Designing a minibinder against bacterial 8-oxo-dGTP diphosphatase

The target is a bacterial 8-oxo-dGTP diphosphatase.

Target sequence: MSSADAPRQRIAVVGAAIVQGDRCLAAQRSAQMPLPLQWEFPGGKVELGEDPRAALRRELREELGVDVEVGELLGTGSARQGEVEIVLDVYLARLVGGELHPREHARVGWFTAEELRGLEWAEADVPAVERVCGMLEGERRERPSDPSTA

Starting binder sequence: QRSRDSYDAELSFLKFVIPQHQKAIKRLKAALAANKGKDAPEIRKQLQALQKNYKLWKKEYERVKREKEQQ

Every structure and outcome described here is a computed prediction, plausible but not checked by experiment.

1. With Asp5→Glu/Ala9→Ile/Phe16→Ala, all in the binder's first helix, computed binding goes up sharply. Positions 5 and 9 had no steady contact with the target; now Glu5 grazes the target's Arg8 and Ile9 packs against it. Phe16 lay on the target's Leu35 and Gln81, whereas Ala16 touches only Gln81. The binder's Phe13 now reaches Gln81 too, and its Gln20 gains a hydrogen bond to the Leu35 backbone. Removing the ring may let the helix settle closer, but the credit cannot be divided. All three replacements are carried forward.

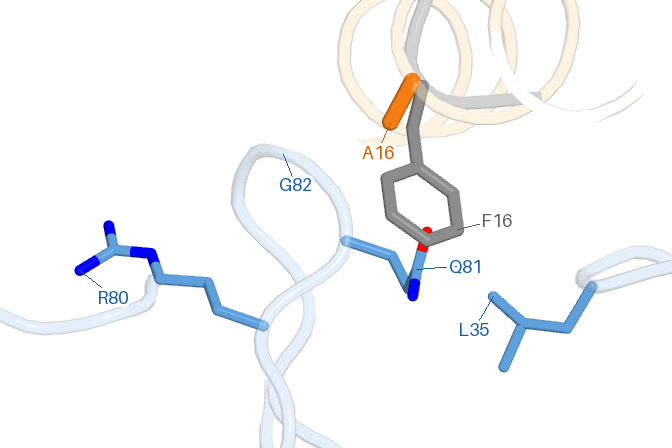
Phe16→Ala beside the target's Leu35, Arg80, Gln81 and Gly82, with the old side chain in gray, the new one in orange and target residues in blue. Each close-up shows one of several predicted models, with close polar atoms joined by dashes; the text goes by what most predictions agree on, which may be fewer bonds.

2. Glu5→Gln brings a large predicted loss. Gln5 packs against the target's Arg8, which the glutamate only brushed, so the amount of contact does not explain the result. The two side chains are nearly the same shape, which suggests that the negative charge is what counts beside this arginine. Glu5 stays.

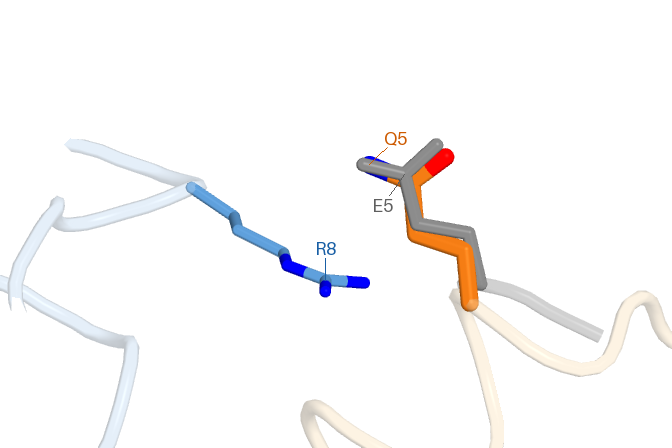
Glu5→Gln next to the target's Arg8.

3. Glu5→Asp/Gln20→Pro/Ala49→Leu is predicted to be very damaging. Asp5 forms a salt bridge with the target's Arg8, and Leu49, in the second helix, only grazes the target's Ala31, as alanine did. Pro20 still rests on the target's Leu35 but lacks the glutamine's hydrogen bonds to that backbone and to Gln81. The binder's Lys23 gains a salt bridge to Glu120, while its Gln46 loses Leu37. Proline tends to distort a helix and is a natural suspect, though it is not tested alone. The set is discarded.

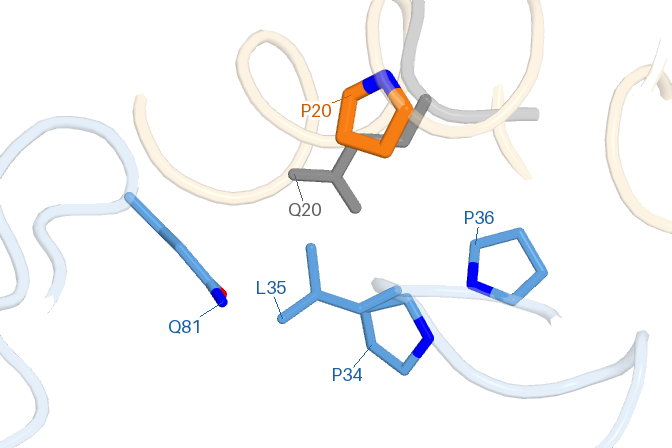
Gln20→Pro with the target's Pro34, Leu35, Pro36 and Gln81.

4. Arg27→Lys is expected to give a stronger binder. Both side chains reach from the first helix to form a salt bridge with Glu120, in a target loop. Lysine's compact charged tip may suit the spacing better, but the contacts themselves do not show why it is preferred. Lys27 joins the best design so far.

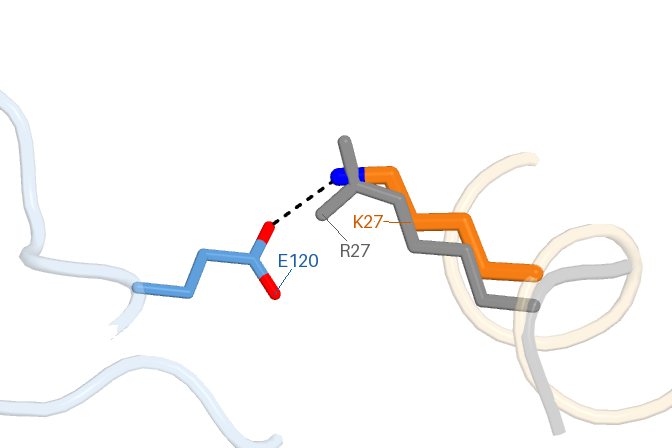
Arg27→Lys opposite the target's Glu120.

5. Computed binding goes down steeply with Ser12→Gln/Asn53→Ser. Gln12 keeps the serine's packing and backbone hydrogen bond with the target's Glu83 but loses Gly82. On the second helix, Ser53 trades packing on the target's Ala31 and Gln32 for a hydrogen bond to the Ala31 backbone. The binder also loses its Gln20 bond to Gln81 and its Leu28 contact with Leu37. A long side chain at 12 may hold the helix off the target loop, although either replacement could be responsible. Neither is kept.

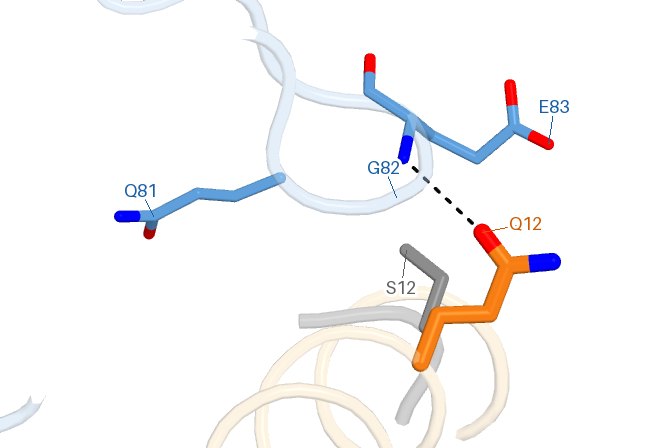
Ser12→Gln against the target's Gln81, Gly82 and Glu83.

6. Glu5→Val/Gln20→Asn/Leu50→Tyr ranks far lower in the predictions. The variant cannot be placed on the target with confidence, so only the old contacts are known. Glu5, now salt-bridged to the target's Arg8 in the best design so far, loses its charge. Gln20, which bonds to Leu35 and Gln81, is shortened. Leu50, nestled against the target's Ala31, Pro36 and Leu37, becomes a bulky ring. Any of these could unseat the binder, and all are dropped.

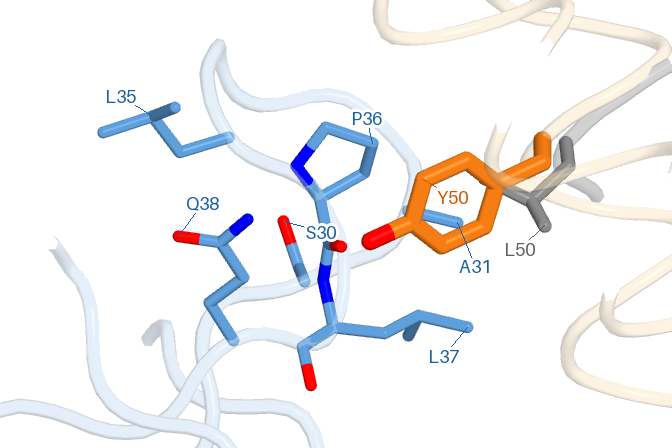
Leu50→Tyr, overlaid on the earlier design's pose, near the target's Ala31, Leu35, Pro36 and Leu37.

7. Val17→Ile/Gln20→Arg/Ala49→Lys is expected to be a much weaker binder. Again no reliable binding arrangement emerges. Val17 sat on the target's Pro34 and Gln20 on Leu35, so enlarging both may crowd the first helix against that loop. Lys49 adds a positive charge where alanine just reached the target's Ala31. The cause remains open, and the design is unchanged.

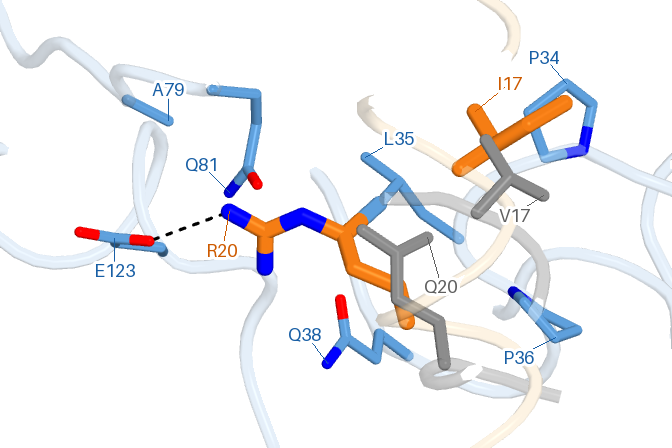
Gln20→Arg and Val17→Ile near the target's Pro34, Leu35, Pro36 and Gln81.

8. Asp8→Glu/Gln20→His is predicted to be tolerated, with little change either way. The binder's Asp8 had no steady partner, but the longer Glu8 forms a salt bridge with the target's Arg8. His20 stays on the target's Leu35 without the glutamine's hydrogen bonds. The binder's Val17 picks up Leu35 and Gln81, and its Glu5 packs on Arg8. Gains may offset losses, or those hydrogen bonds may matter less than they appear to. The pair is not adopted.

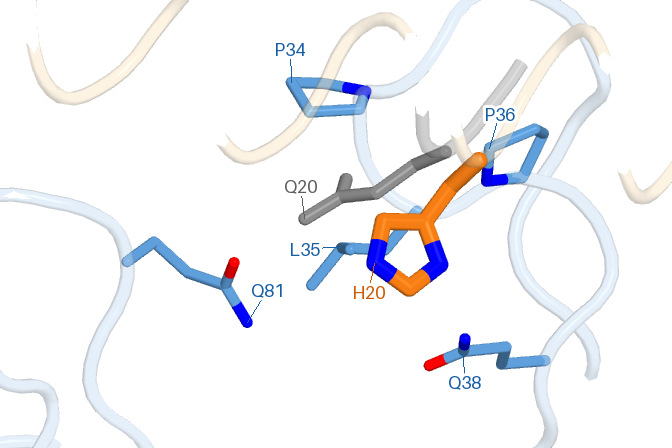
Gln20→His among the target's Pro34, Leu35, Pro36, Gln38 and Gln81.

9. For Gln20→Asn/Gln46→Leu, the result is a large predicted loss. Asn20 still packs on the target's Leu35 and bonds to Gln81, but its backbone partner switches from Leu35 to Pro34, and the binder's His21 now packs on Pro34. Leu46, in the second helix, only skims the Leu37 that glutamine packed against. The shorter amide at 20 may pull the helix out of its best position, though this step cannot separate the two replacements. Both glutamines stay.

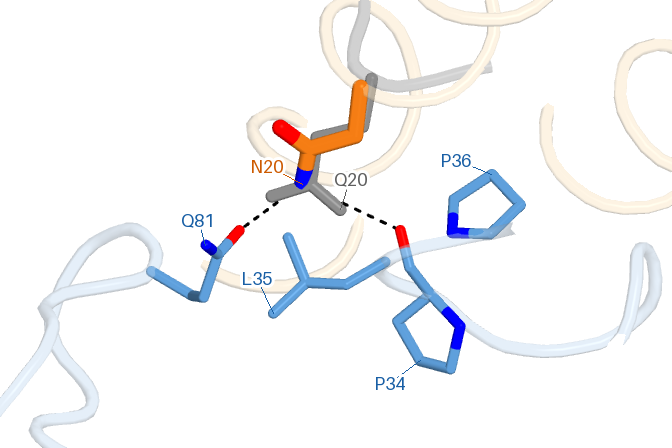
Gln20→Asn with the target's Pro34, Leu35, Pro36 and Gln81.

10. Ser12→Met/Lys27→Ser/Leu50→Trp sends computed binding far down. The predicted placement is too uncertain to yield new contacts. Methionine replaces a small residue fitted against the target's Gly82 and Glu83, serine cannot make a salt bridge to Glu120, and tryptophan must fit where leucine met Ala31, Pro36 and Leu37. Both aromatic replacements at 50 thus coincide with an uncertain complex, which hints at limited room without proving it. Nothing is retained.

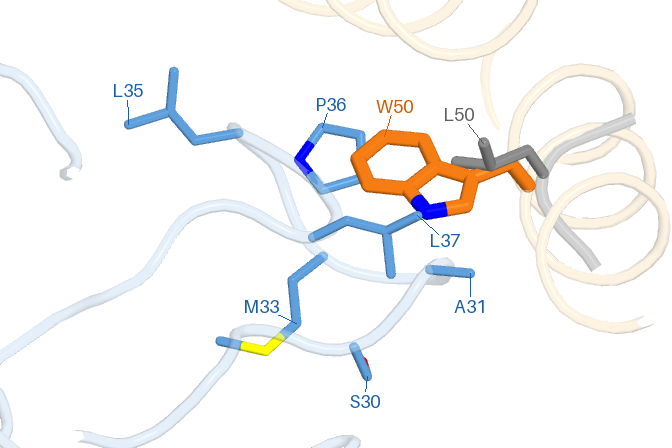
Leu50→Trp, superposed on the earlier design's pose, near the target's Ala31, Met33, Leu35, Pro36 and Leu37.

11. Ala31→Ile in the binder leaves computed binding about where it was. This first-helix position makes no steady contact with the target as either residue, so the extra hydrophobic bulk presumably has nothing there to bury against. The alanine remains.

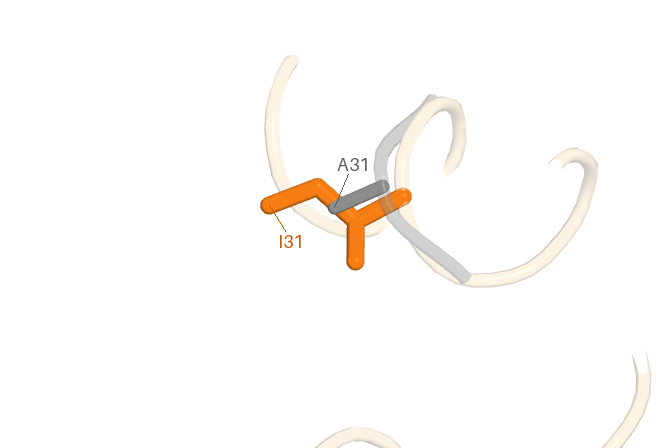
The binder's Ala31→Ile, with no target residue near enough to be drawn.

12. Ala49→Glu/Asn53→Ala is predicted to be advantageous. Both positions lie on the second helix, facing the target's Ala31 and Gln32. Glu49 lightly touches both, where alanine reached only Ala31, and Ala53 merely brushes the residues that asparagine packed against. Meanwhile the binder's His21 gains a hydrogen bond to the backbone of the target's Met33. Less bulk at 53 may let the loop settle against the binder, but the glutamate could contribute as well. Both replacements enter the best design so far.

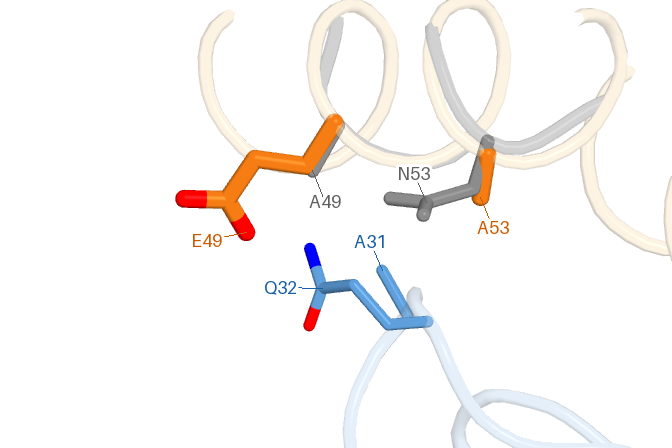
Asn53→Ala and Ala49→Glu facing the target's Ala31 and Gln32.

13. Glu5→Arg/His21→Ala/Ala53→Ser is expected to bind much more weakly. Arg5 makes no steady contact and brings a like charge toward the target's Arg8. Ala21 gives up the histidine's hydrogen bonds to the target's Ala31 and Met33 backbone and only grazes Pro36, on which the ring packed. Ser53 bonds to the Ala31 backbone, and the binder's Trp57 gains packing on Gln32 and Met33. However, the binder's Ile9 leaves Arg8, and its Ser12 loses Gly82 and the bond to Glu83. Charge reversal and the missing histidine are both plausible causes. The variant is set aside.

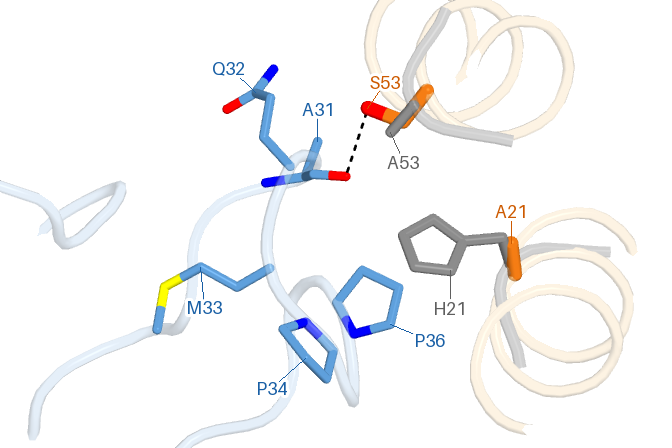
His21→Ala and Ala53→Ser along the target's Ala31, Gln32, Met33, Pro34 and Pro36.

14. With Phe13→Tyr/Gln20→His/Lys59→Ala, predicted binding hardly moves. Tyr13 keeps the target's Gln81 but exchanges Pro34 for Val84, so the site seems to accept either ring. His20 again packs on Leu35 without the hydrogen bonds, while the binder's Val17 reaches Gln81. Position 59, in the second helix, has no steady target contact before or after. None of the three is carried forward.

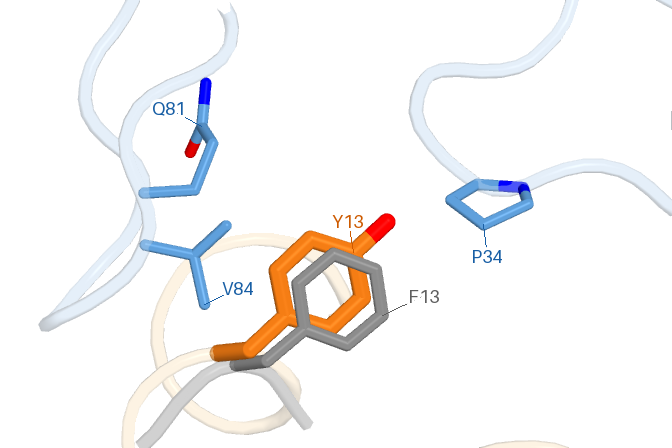
Phe13→Tyr beside the target's Pro34, Gln81 and Val84.

15. Gln46→Leu is predicted to be tolerated, without a gain. Leu46 makes only glancing contact with the target's Leu37, and the binder's Leu28 loses its hold on that residue, so this packing appears to have some slack. The result also points to Asn20 as the likelier problem in step 9, although the surrounding design has changed a little since then. Gln46 is retained.

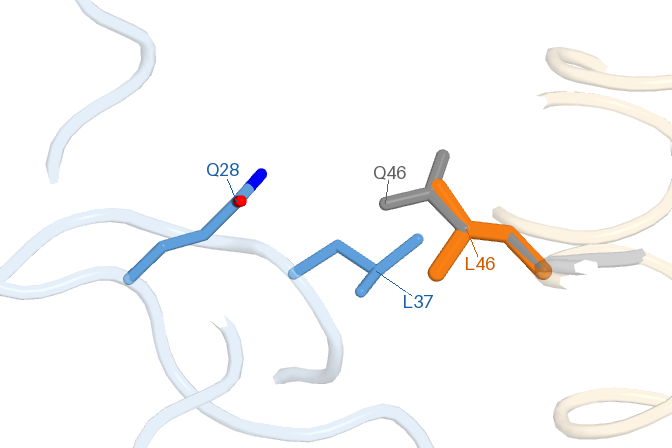
Gln46→Leu near the target's Gln28 and Leu37.

16. Arg4→Met/Gln20→His ranks about level in the predictions. Position 4, near the start of the first helix, has no steady contact as either residue. His20 keeps the target's Leu35 but not the hydrogen bonds, the binder's Val17 gains Gln81, and its His21 loses the bond to Met33. Histidine at 20 has now been neutral with three different sets of companions, suggesting that a good fit on Leu35 can do without the glutamine's bonds. The best design so far stands.

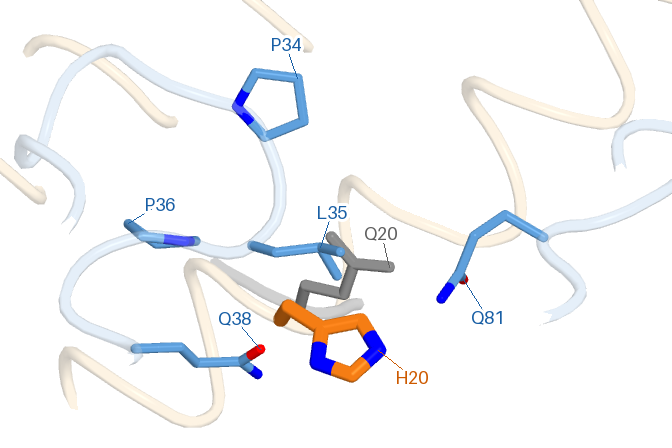
Gln20→His shown with the target's Pro34, Leu35, Pro36, Gln38 and Gln81.

17. A large predicted loss follows Glu5→Arg/Ala53→Ile. Arg5 again finds no steady partner, and the binder's Ile9 again leaves the target's Arg8. Ile53 packs on the target's Gln32 more fully than alanine did, but the binder's Phe13 loses Gln81 and its His21 loses the Met33 bond. Repulsion at position 5 would fit steps 2 and 13, though bulk at 53 may add to the damage. Both replacements are rejected.

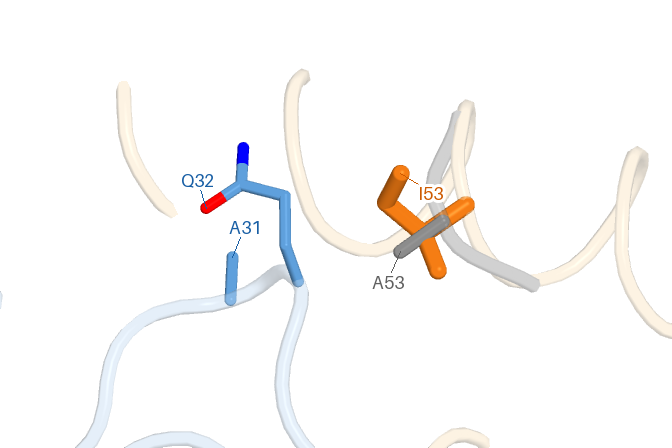
Ala53→Ile against the target's Ala31 and Gln32.

18. Leu47→Ile makes no appreciable difference to computed binding. Neither isomer steadily touches the target from this second-helix position. The binder's Leu28 slips off the target's Leu37, as in step 15, again at no evident cost. Leu47 stays.

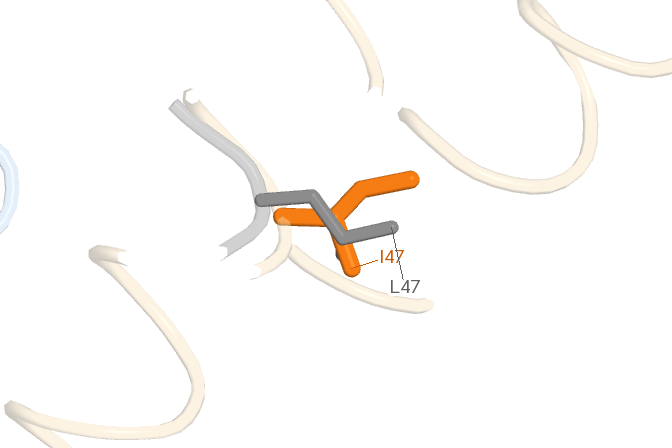
Leu47→Ile, with no target residue close enough to appear.

19. Glu5→Asp/Gln20→Arg is predicted to be strongly damaging. Asp5 makes a salt bridge with the target's Arg8, where glutamate made only light contact. Arg20 packs on Leu35 and Gln81 and bonds to Gln81, but loses the Leu35 backbone bond, and the binder's His21 now packs on Pro34. These reasonable-looking contacts do not explain the size of the loss. Arginine may be too long here, or aspartate too short, and neither is tested alone. The pair is not kept.

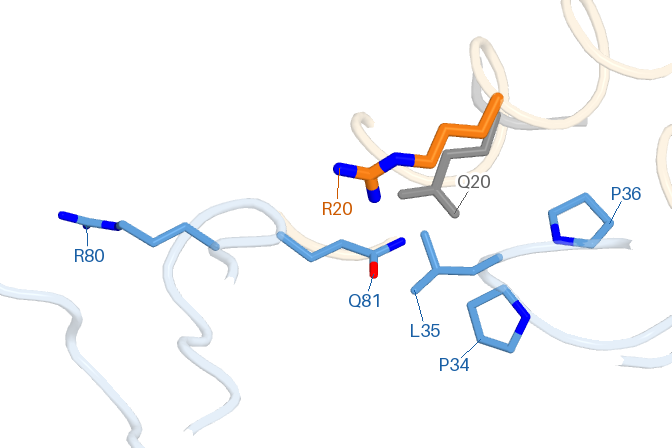
Gln20→Arg with the target's Pro34, Leu35, Pro36, Arg80 and Gln81.

The best design overall is the one from step 12, carrying Asp5→Glu/Ala9→Ile/Phe16→Ala/Arg27→Lys/Ala49→Glu/Asn53→Ala. It is expected to be a much stronger binder than the starting design, and its interface is predicted with confidence.

Final binder sequence: QRSRESYDIELSFLKAVIPQHQKAIKKLKAALAANKGKDAPEIRKQLQELQKAYKLWKKEYERVKREKEQQ

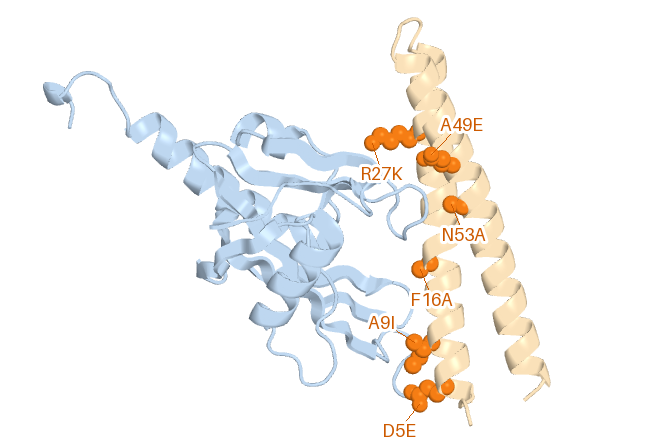
The whole final complex, with the target in pale blue, the binder in pale orange and the side chains that differ from the start as orange spheres.

The predictions favor a binder that holds the target's Ala31 to Leu37 stretch with both helices, while the first helix also lies along Gln81 to Glu83. Against that second segment, the favored binder residues are a small Ser12 bonding to the Glu83 backbone, an aromatic ring at 13 and a small Ala16, with hydrophobic Ile9 packing on Arg8 and Glu83. On the first stretch, Val17 covers Pro34, Gln20 or histidine rests on Leu35, and His21 bonds to the Ala31 and Met33 backbone. Leu50 fits against Ala31, Pro36 and Leu37, and Trp57 packs on Pro34 and bonds to the Gln32 backbone. Ala53 and Glu49 are favored as a pair at the edge of this loop, while the contacts of Leu28 and Gln46 with Leu37 seem more forgiving.

The preferences best supported by single replacements concern charged residues: glutamate over glutamine at binder position 5, near the target's Arg8, and lysine over arginine at 27, opposite Glu120. The predictions argue against a neutral or positive residue at 5. Less firmly, since these came in combinations, they disfavor long side chains at 12, proline, asparagine or arginine at 20, alanine at 21, large rings at 50, and serine or isoleucine at 53. Replacements away from the interface bring no predicted gain, and an added salt bridge or hydrogen bond does not by itself signal a better design.